# An antibody Fv against a single-stranded DNA-binding protein

The starting design was an antibody Fv set against the strands and loops of a single-stranded DNA-binding protein from an unclassified Phenylobacterium. All structures and binding effects described here were computed, not measured.

Target: MLTRGGHFQEVLVNRITLVGNVGGDAEIRTTSTGARVASFSVATNDGYRNSAGEWVDDPTWHRVVAFSEGLVEMLERNAKKGRTVALSGRMTYRKWRKDGEKTDRTQAEIVLDRNAEIEFHSPLAGED

Starting design: VH: EVQLVQSGAEVKKPGESLKISCKASGYDFPYYNIGWVRQMPGKGLEWMGIISLYDSRIRYSPSFQGQVTISADKSISTAYLQWSSLKASDTAMYYCARSIYTTDIYDYWGQGTLVTVSS VL: DIQMTQSPSSLSASVGDRVTITCQASQDISKYLNWYQQKPGKAPKLLIYDADKLETGVPSRFSGSGSGTDFTLTISSLQPEDIATYYCQQDYNGQPITFGQGTKVEIK

The predicted pose of the binder on its target:
């Protein structure tokens, strides 16, 4: 937190960074404004070695959404199943309830806004 | 708390201009769209158009293209719906509603502005 | 334009009854269908989005189902406060937004 110029001003940050693998090719939608939106999933793995010396996978799936024209075009070409990706974006949440359940579920999304960073680190399958 | 507060009811004559407002608070205004919806007396909901506060795009329903102007002022978190020349058939309730700019799900609505146009 | 047709246009039911409202899209809209409730004299309120996801704060007696062209809103046990007009709305893929014509629900 920072104070500036005799007025109290807090700096608040909403940013998440992860490195993982693309779970499926990016899906492209267009909204009523004409904006194109790309979405895809990224898996991270908090795997560990158990007491028997065996490796245990512990994957977490993250939903990623982008909507600037340049990002959408890049993701359309590059966000392919299995590729390694490093990214930073803004976390967002939406609550909903599945039929028959008593408690809300939370859908988290990572939004690649104008401050986002993203890189793919493995070659495209079959073309490179 | 998310709020969309619309300007008050208007009584106008045919041919007059009008600009109604929708002031947003309690959320990050630039990450949302504002849509406008007309409801004529005793009738259903009609989508009029939308403005994105993220990229400033504006789209109109084909039925309302050329009939109204949608605009916004990001510095005061306010969207506008405007007529240059009102008609009696413009008598209706007008709602604003927000959606996150990646969807068209209207999760919060203003209270409505009743516009009455009569000679 | 994608046309949304609701059925029935109005209905009357007793408190405790199961109420079903249908919405049909003129083309495949996948799961991109939202439901709104509008009580007399009030603004619409989001009930369900993406066909079957219940908005936070909405009573669990409301549920949605369907995909493609055929969608259903169900009220499992109608309550007096559920007197309203219900609207479906599509948000499919770049199309102009359209609403169904509405279904008016009354208590008899």
């Amino acid at each position: 937190m920072l104070t500036r110029g005799g007025h109290f001003q807090e700096v608040l940050v909403n940013r998440i960074t992860l490195v993982g693998n693309v779970g499926g090719d990016a899906e492209i939608r267009t909204t009523s404004t004409g904006a194109r939106v790309a979405s895809f999933s990224v898996a991270t793995n908090d795997g560990y070695r158990n007491s028997a010396g065996e490796w245990v996978d512990d994957p977490t799936w993250h939903r990623v959404v982008a909507f600037s024209e340049g990002l959408v075009e890049m993701l359309e070409r590059n966000a392919k199943k299995g590729r390694t990706v490093a990214l930073s974006g803004r976390m967002t949440y939406r609550k909903w309830r599945k039929d028959g359940e008593k408690t809300d579920r939370t859908q988290a999304e990572i939004v690649l806004d104008r401050n986002a960073e993203i890189e793919f680190h493995s070659p495209l399958a079959g073309e490179d | 708390e998310v709020q969309l507060v619309q300007s008050g009811a208007e009584v106008k004559k045919p041919g007059e201009s009008l600009k109604i407002s929708c002031k947003a608070s309690g959320y990050d205004f630039p990450y949302y769209n504002i849509g406008w919806v007309r409801q004529m007396p005793g009738k259903g909901l009609e989508w009029m158009g939308i403005i994105s506060l993220y990229d400033s795009r504006i789209r109109y329903s084909p039925s309302f293209q050329g009939q109204v102007t949608i605009s916004a002022d990001k510095s005061i978190s306010t969207a506008y719906l405007q007529w240059s020349s009102l008609k009696a058939s413009d008598t209706a309730m007008y709602y604003c509603a927000r959606s996150i700019y990646t969807t068209d799900i209207y999760d919060y609505w203003g209270q409505g502005t009743l516009v009455t146009v009569s000679s | 334009d994608i046309q949304m047709t609701q059925s029935p246009s109005s209905l009357s039911a007793s408190v405790g009854d199961r109420v079903t409202i249908t919405c049909q899209a003129s083309q495949d809209i996948s799961k991109y269908l939202n439901w709104y409730q509008q009580k007399p004299g009030k603004a619409p309120k989001l009930l369900i989005y993406d066909a079957d996801k219940l908005e936070t704060g909405v009573p669990s007696r409301f549920s949605g189902s369907g995909s493609g062209t055929d969608f259903t809103l169900t009220i499992s046990s109608l309550q007096p406060e559920d007197i309203a007009t219900y609207y479906c709305q599509q948000d499919y893929n770049g199309q102009p937004i359209t609403f169904g014509q509405g279904t008016k629900v009354e208590i008899k």

Numbering is sequential along each chain. Binder residues carry the prefix VH or VL, and unprefixed residues belong to the target.

The target's loop at S32 and T33 sat among VH W47, VH I50, VH R59, VH D104 and VL I97. Nearby, VL Y32 rested on R29, while VH Y54 and VH Y101 met F67. VL CDR2 followed the strand from R94 to R97, where R94 formed salt bridges with VH D107 and VL E55.

## 1. VL Q95N

VL Q95N left computed binding about the same. Both amides only grazed S32 from VL CDR3, so shortening the side chain altered little locally. Hydrogen bonds from VL D91 to R29 and VL N93 to T30 disappeared without evident cost. The starting design remained the baseline.

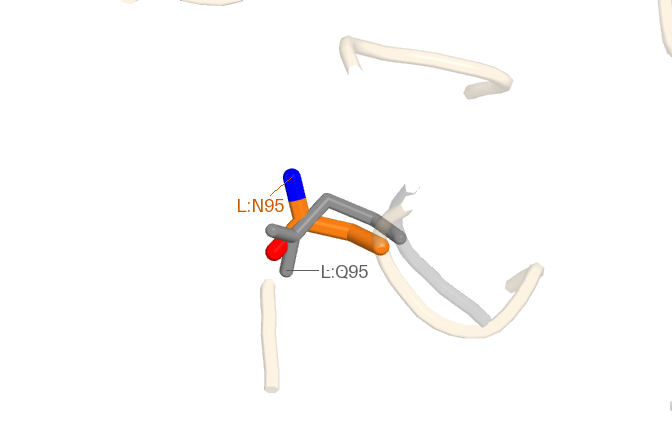
VL Q95N is shown with the old side chain gray and the new one orange; target residues, blue in other close-ups, are too distant to appear. The close-ups each come from a single predicted structure, whose polar contacts are dashed; the discussion ignores those that don't recur across predictions.

## 2. VH D104P

With VH D104P, predicted binding was weaker, and the change was dropped. The aspartate in VH CDR3 had hydrogen-bonded to both the backbone and side chain of S32. Proline's side chain can do neither, which may explain the loss, although the mutant could not be placed reliably on the target.

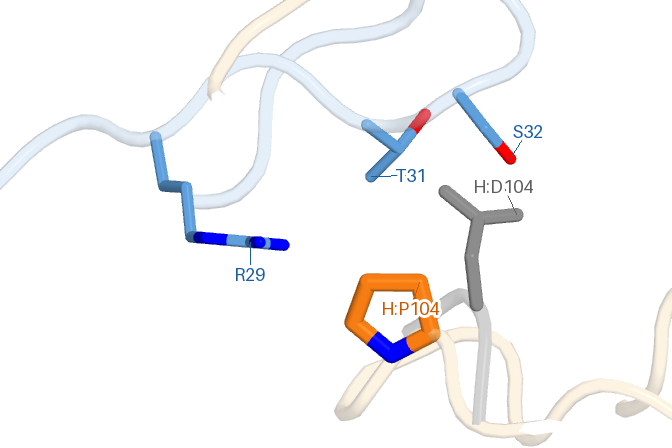
VH D104P is shown with target R29, T31 and S32.

## 3. VL N93D

VL N93D made no appreciable difference to predicted binding and was not kept. Aspartate, similar in shape to asparagine, preserved the hydrogen bond from VL CDR3 to the T30 backbone. Elsewhere, VH Y31 lost contact with R90.

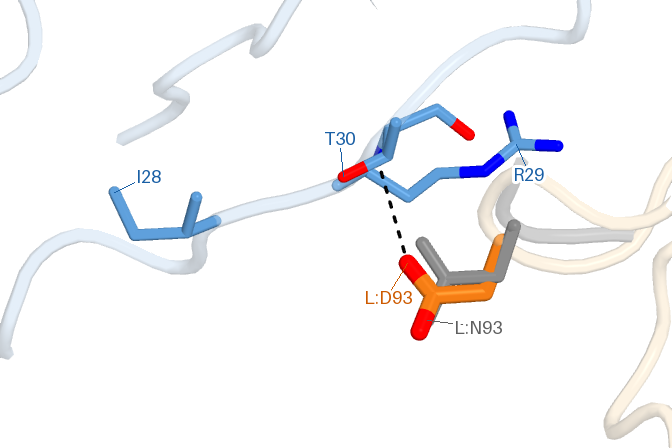
VL N93D appears beside target I28, R29 and T30.

## 4. VH F29Y

Computed binding went up with VH F29Y, which entered the baseline. The phenylalanine in VH CDR1 had made no lasting target contact, whereas tyrosine lay against T92 and V111. VH P30 also reached R90 and VH Y31 met F67 and D113, while VH R59 left T33. The gain may have come from the loop resettling around a more polar ring, and not necessarily from the tyrosine's own contacts.

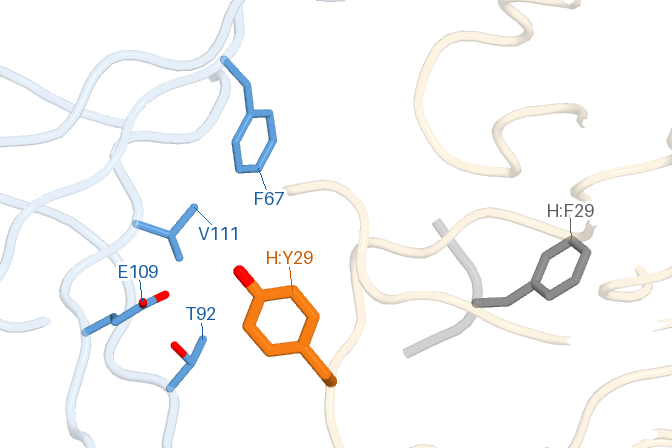
VH F29Y is shown with target F67, T92, E109 and V111, the old binder laid onto the new pose.

## 5. VL Y49W

The VL Y49W mutant was predicted to bind more tightly and became the baseline. In the preceding baseline, this framework tyrosine had touched only W96; tryptophan covered both R94 and W96. Aromatic faces suit arginine's flat, charged tip, so renewed contact with R94 may have helped.

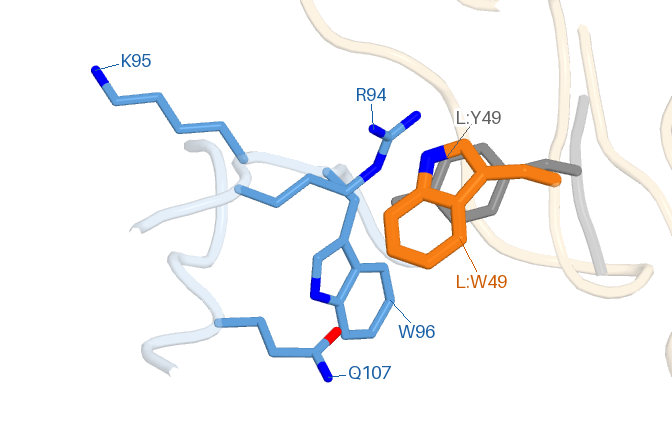
VL Y49W appears with target R94, K95, W96 and Q107.

## 6. VH Y29H

Predicted binding held level with VH Y29H, and tyrosine stayed. Histidine gave up the contacts with T92 and V111 and found no stable replacement. That packing alone therefore seemed insufficient to explain tyrosine's earlier advantage over phenylalanine.

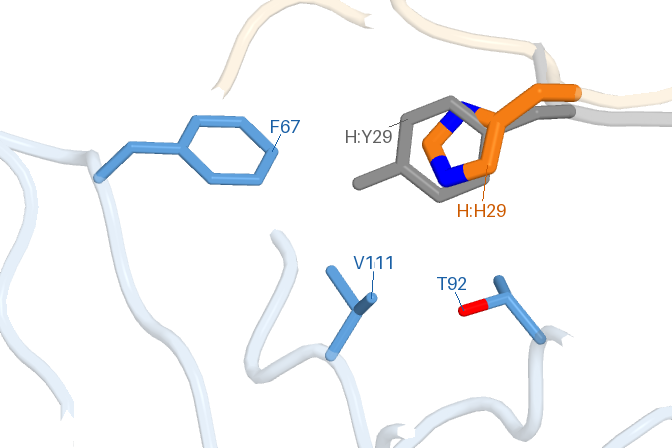
VH Y29H is shown near target F67, T92 and V111.

## 7. VL L54I

VL L54I strengthened predicted binding and was carried forward. This VL CDR2 residue kept its backbone hydrogen bond and packing with R97, and now reached D99 too. The backbone of VL V58 also gained a hydrogen bond to R97. Isoleucine branches close to the backbone and favors extended conformations, which perhaps suited pairing with the target strand.

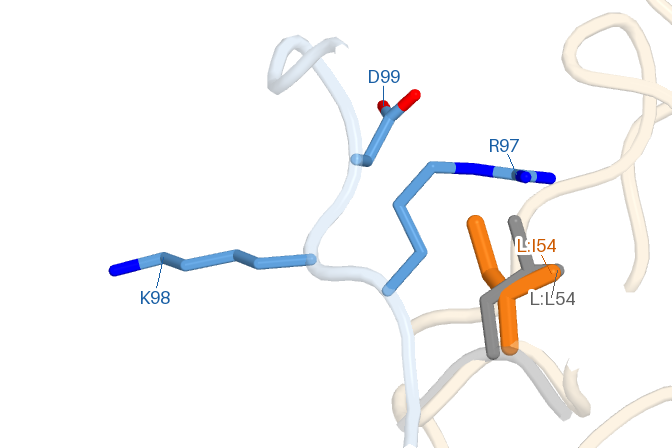
VL L54I appears alongside target R97, K98 and D99.

## 8. VH Y31F

By the model, VH Y31F was about as likely to bind as the baseline, and it was set aside. The ring in VH CDR1 still lay against F67 and D113, but the hydrogen bond to D113 went with the hydroxyl. That bond apparently added little, as often happens when water competes for the same groups.

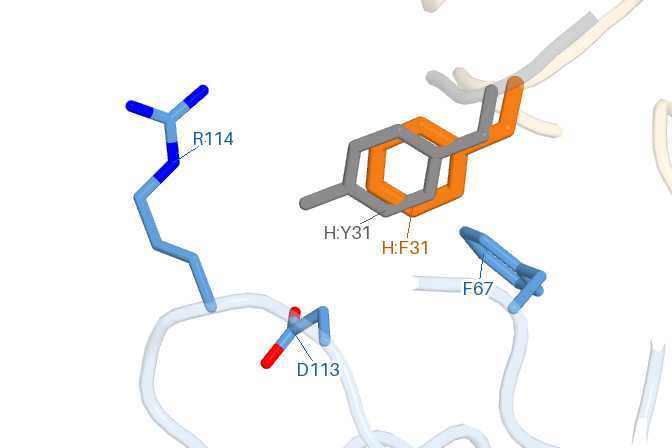
VH Y31F is shown with target F67, D113 and R114.

## 9. VH Y27K + VL I97V

VH Y27K + VL I97V left computed binding essentially unchanged, and neither was retained. The VH CDR1 position had no persistent target contact before or after. In VL CDR3, the shorter valine merely brushed S32, where isoleucine had packed, suggesting some tolerance for a looser fit there.

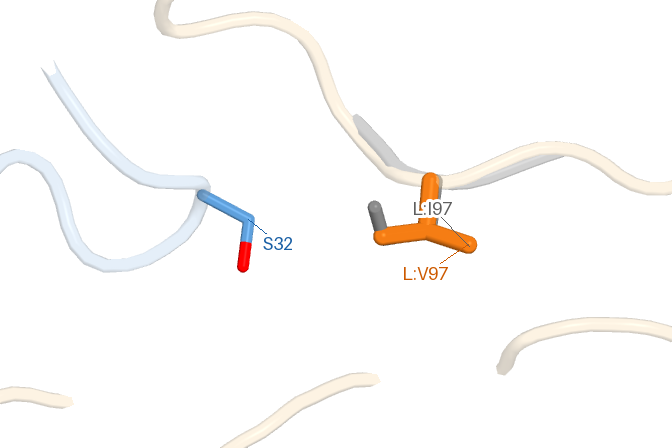
The VL I97V change is shown with target S32.

## 10. VH D104Y + VL Y32D

Computed binding went down sharply with VH D104Y + VL Y32D, and both were discarded. A bulky ring replaced the aspartate that bonded to S32, and a short acid replaced the VL CDR1 ring that rested on R29. No dependable pose emerged, and the cost could not be divided between the changes.

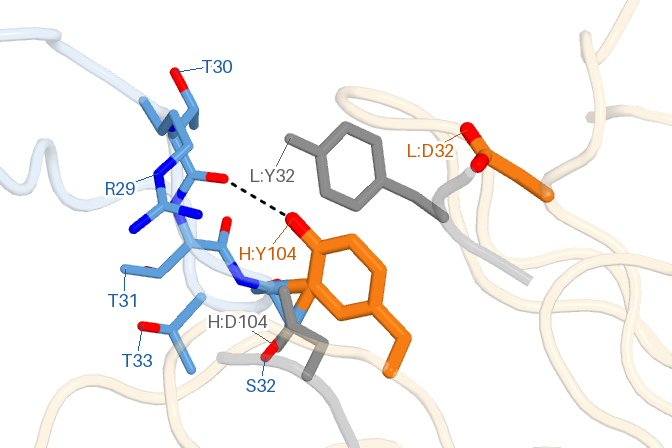
VH D104Y + VL Y32D appears with target residues R29 through T33.

## 11. VH I50F

The VH I50F mutant was predicted to bind far more weakly and was not adopted. Isoleucine in VH CDR2 had fitted against S32 and T33. The larger, rigid ring may have crowded this loop, though the mutant's placement was too uncertain to confirm it.

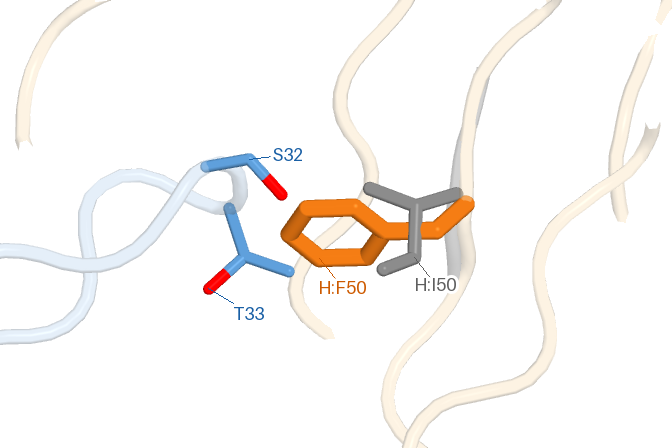
VH I50F is laid onto the earlier design's pose, beside target S32 and T33.

## 12. VH Y101F

VH Y101F had little effect on predicted binding, so the baseline stood. The VH CDR3 ring lost contact with A35 but stayed against F67. Neither the hydroxyl nor the A35 contact seemed important while the aromatic pairing remained.

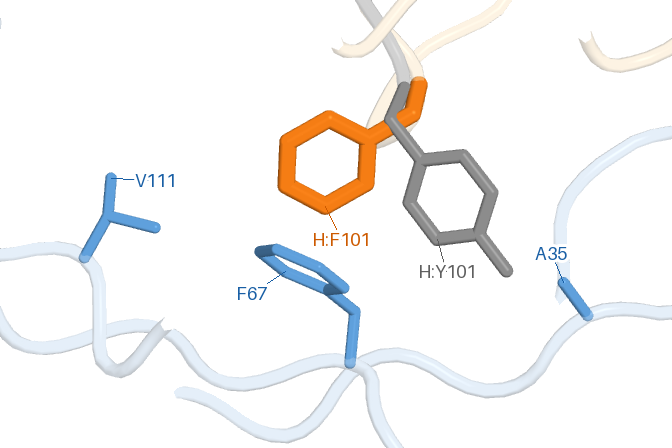
VH Y101F is shown with target A35, F67 and V111.

## 13. VL W49Y

The reversion VL W49Y left computed binding about level, and tryptophan was retained. Tyrosine now touched both R94 and W96 and hydrogen-bonded to R94. In this background either ring apparently served, suggesting that engaging both target residues mattered more than ring size.

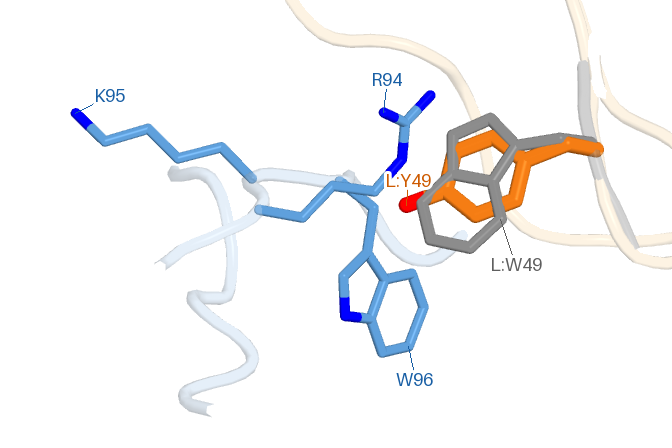
VL W49Y appears beside target R94, K95 and W96.

## 14. VH I100P + VL D91Y

Predicted binding was stronger with VH I100P + VL D91Y, and both joined the baseline. In VL CDR3, aspartate had scarcely reached R29, whereas tyrosine lay against it. Neither isoleucine nor proline held a steady target contact, but the nearby VH T102 backbone gained a hydrogen bond to R29. The aromatic contact, a stiffer VH CDR3 or both may have contributed; neither change was tested alone.

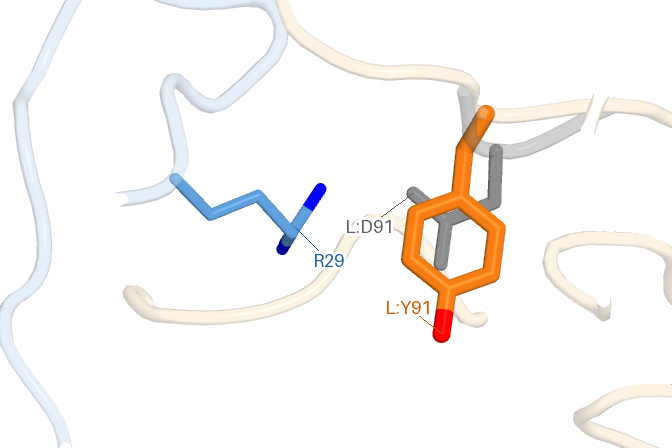
The VL D91Y change is shown with target R29.

## 15. VH D104G

VH D104G was far less likely to bind, by the model, and was rejected. Glycine removed the side chain that had held S32, and no reliable arrangement of the complex resulted. Since glycine adds no bulk, lost hydrogen bonds or a looser loop were likelier causes than crowding.

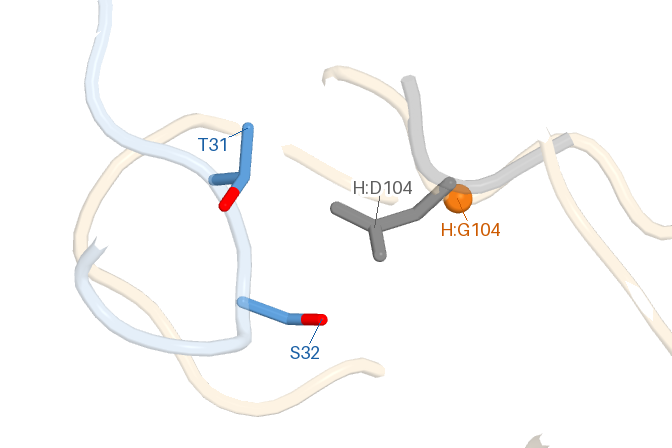
VH D104G is laid onto the earlier design's pose, near target T31 and S32.

## 16. VH D104L

With VH D104L, predicted binding was much weaker, and aspartate stayed. Leucine has a similar branched shape, but its side chain cannot hydrogen-bond to S32. Although the pose was uncertain, the result suggested a need for polar bonding, as did the other replacements here.

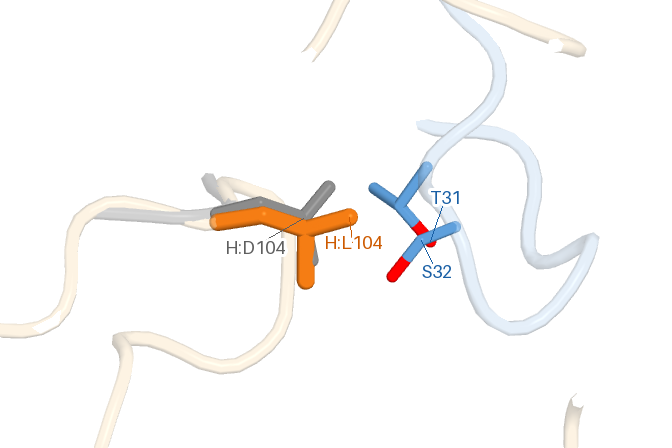
VH D104L is laid onto the earlier design's pose, with target T31 and S32.

## The final design and what the target favors

The best design was mutant 14, carrying VH F29Y + VH I100P + VL Y49W + VL L54I + VL D91Y. It was predicted to bind far more tightly than the starting design, with a confidently modelled interface.

Final design: VH: EVQLVQSGAEVKKPGESLKISCKASGYDYPYYNIGWVRQMPGKGLEWMGIISLYDSRIRYSPSFQGQVTISADKSISTAYLQWSSLKASDTAMYYCARSPYTTDIYDYWGQGTLVTVSS VL: DIQMTQSPSSLSASVGDRVTITCQASQDISKYLNWYQQKPGKAPKLLIWDADKIETGVPSRFSGSGSGTDFTLTISSLQPEDIATYYCQQYYNGQPITFGQGTKVEIK

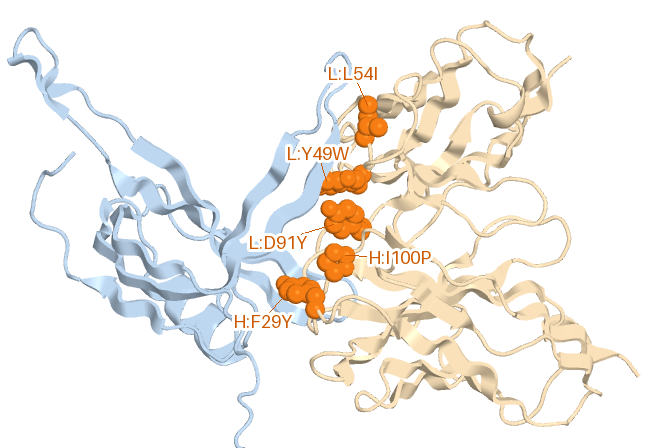
The final complex is shown with the target pale blue, the binder pale orange and side chains that differ from the start as orange spheres.

At the target's S32 and T33 loop, the predictions favored keeping VH D104 for hydrogen bonding and the aliphatic VH I50 for close packing. Around R29, the preferred design had aromatic rings at VL Y32 and VL Y91, together with VH P100, though their separate contributions remained unresolved.

From R94 to D99, the predictions favored tryptophan or tyrosine at VL position 49 and isoleucine at VL position 54. The salt bridges from VH D107 and VL E55 to R94 were present in the final design but untested. Near F67, either tyrosine or phenylalanine served at VH positions 31 and 101, while VH position 29 did best with a polar ring, tyrosine or histidine.

The changes to avoid, by the model, were those that stripped S32 of its polar partner or put a bulky ring at VH position 50.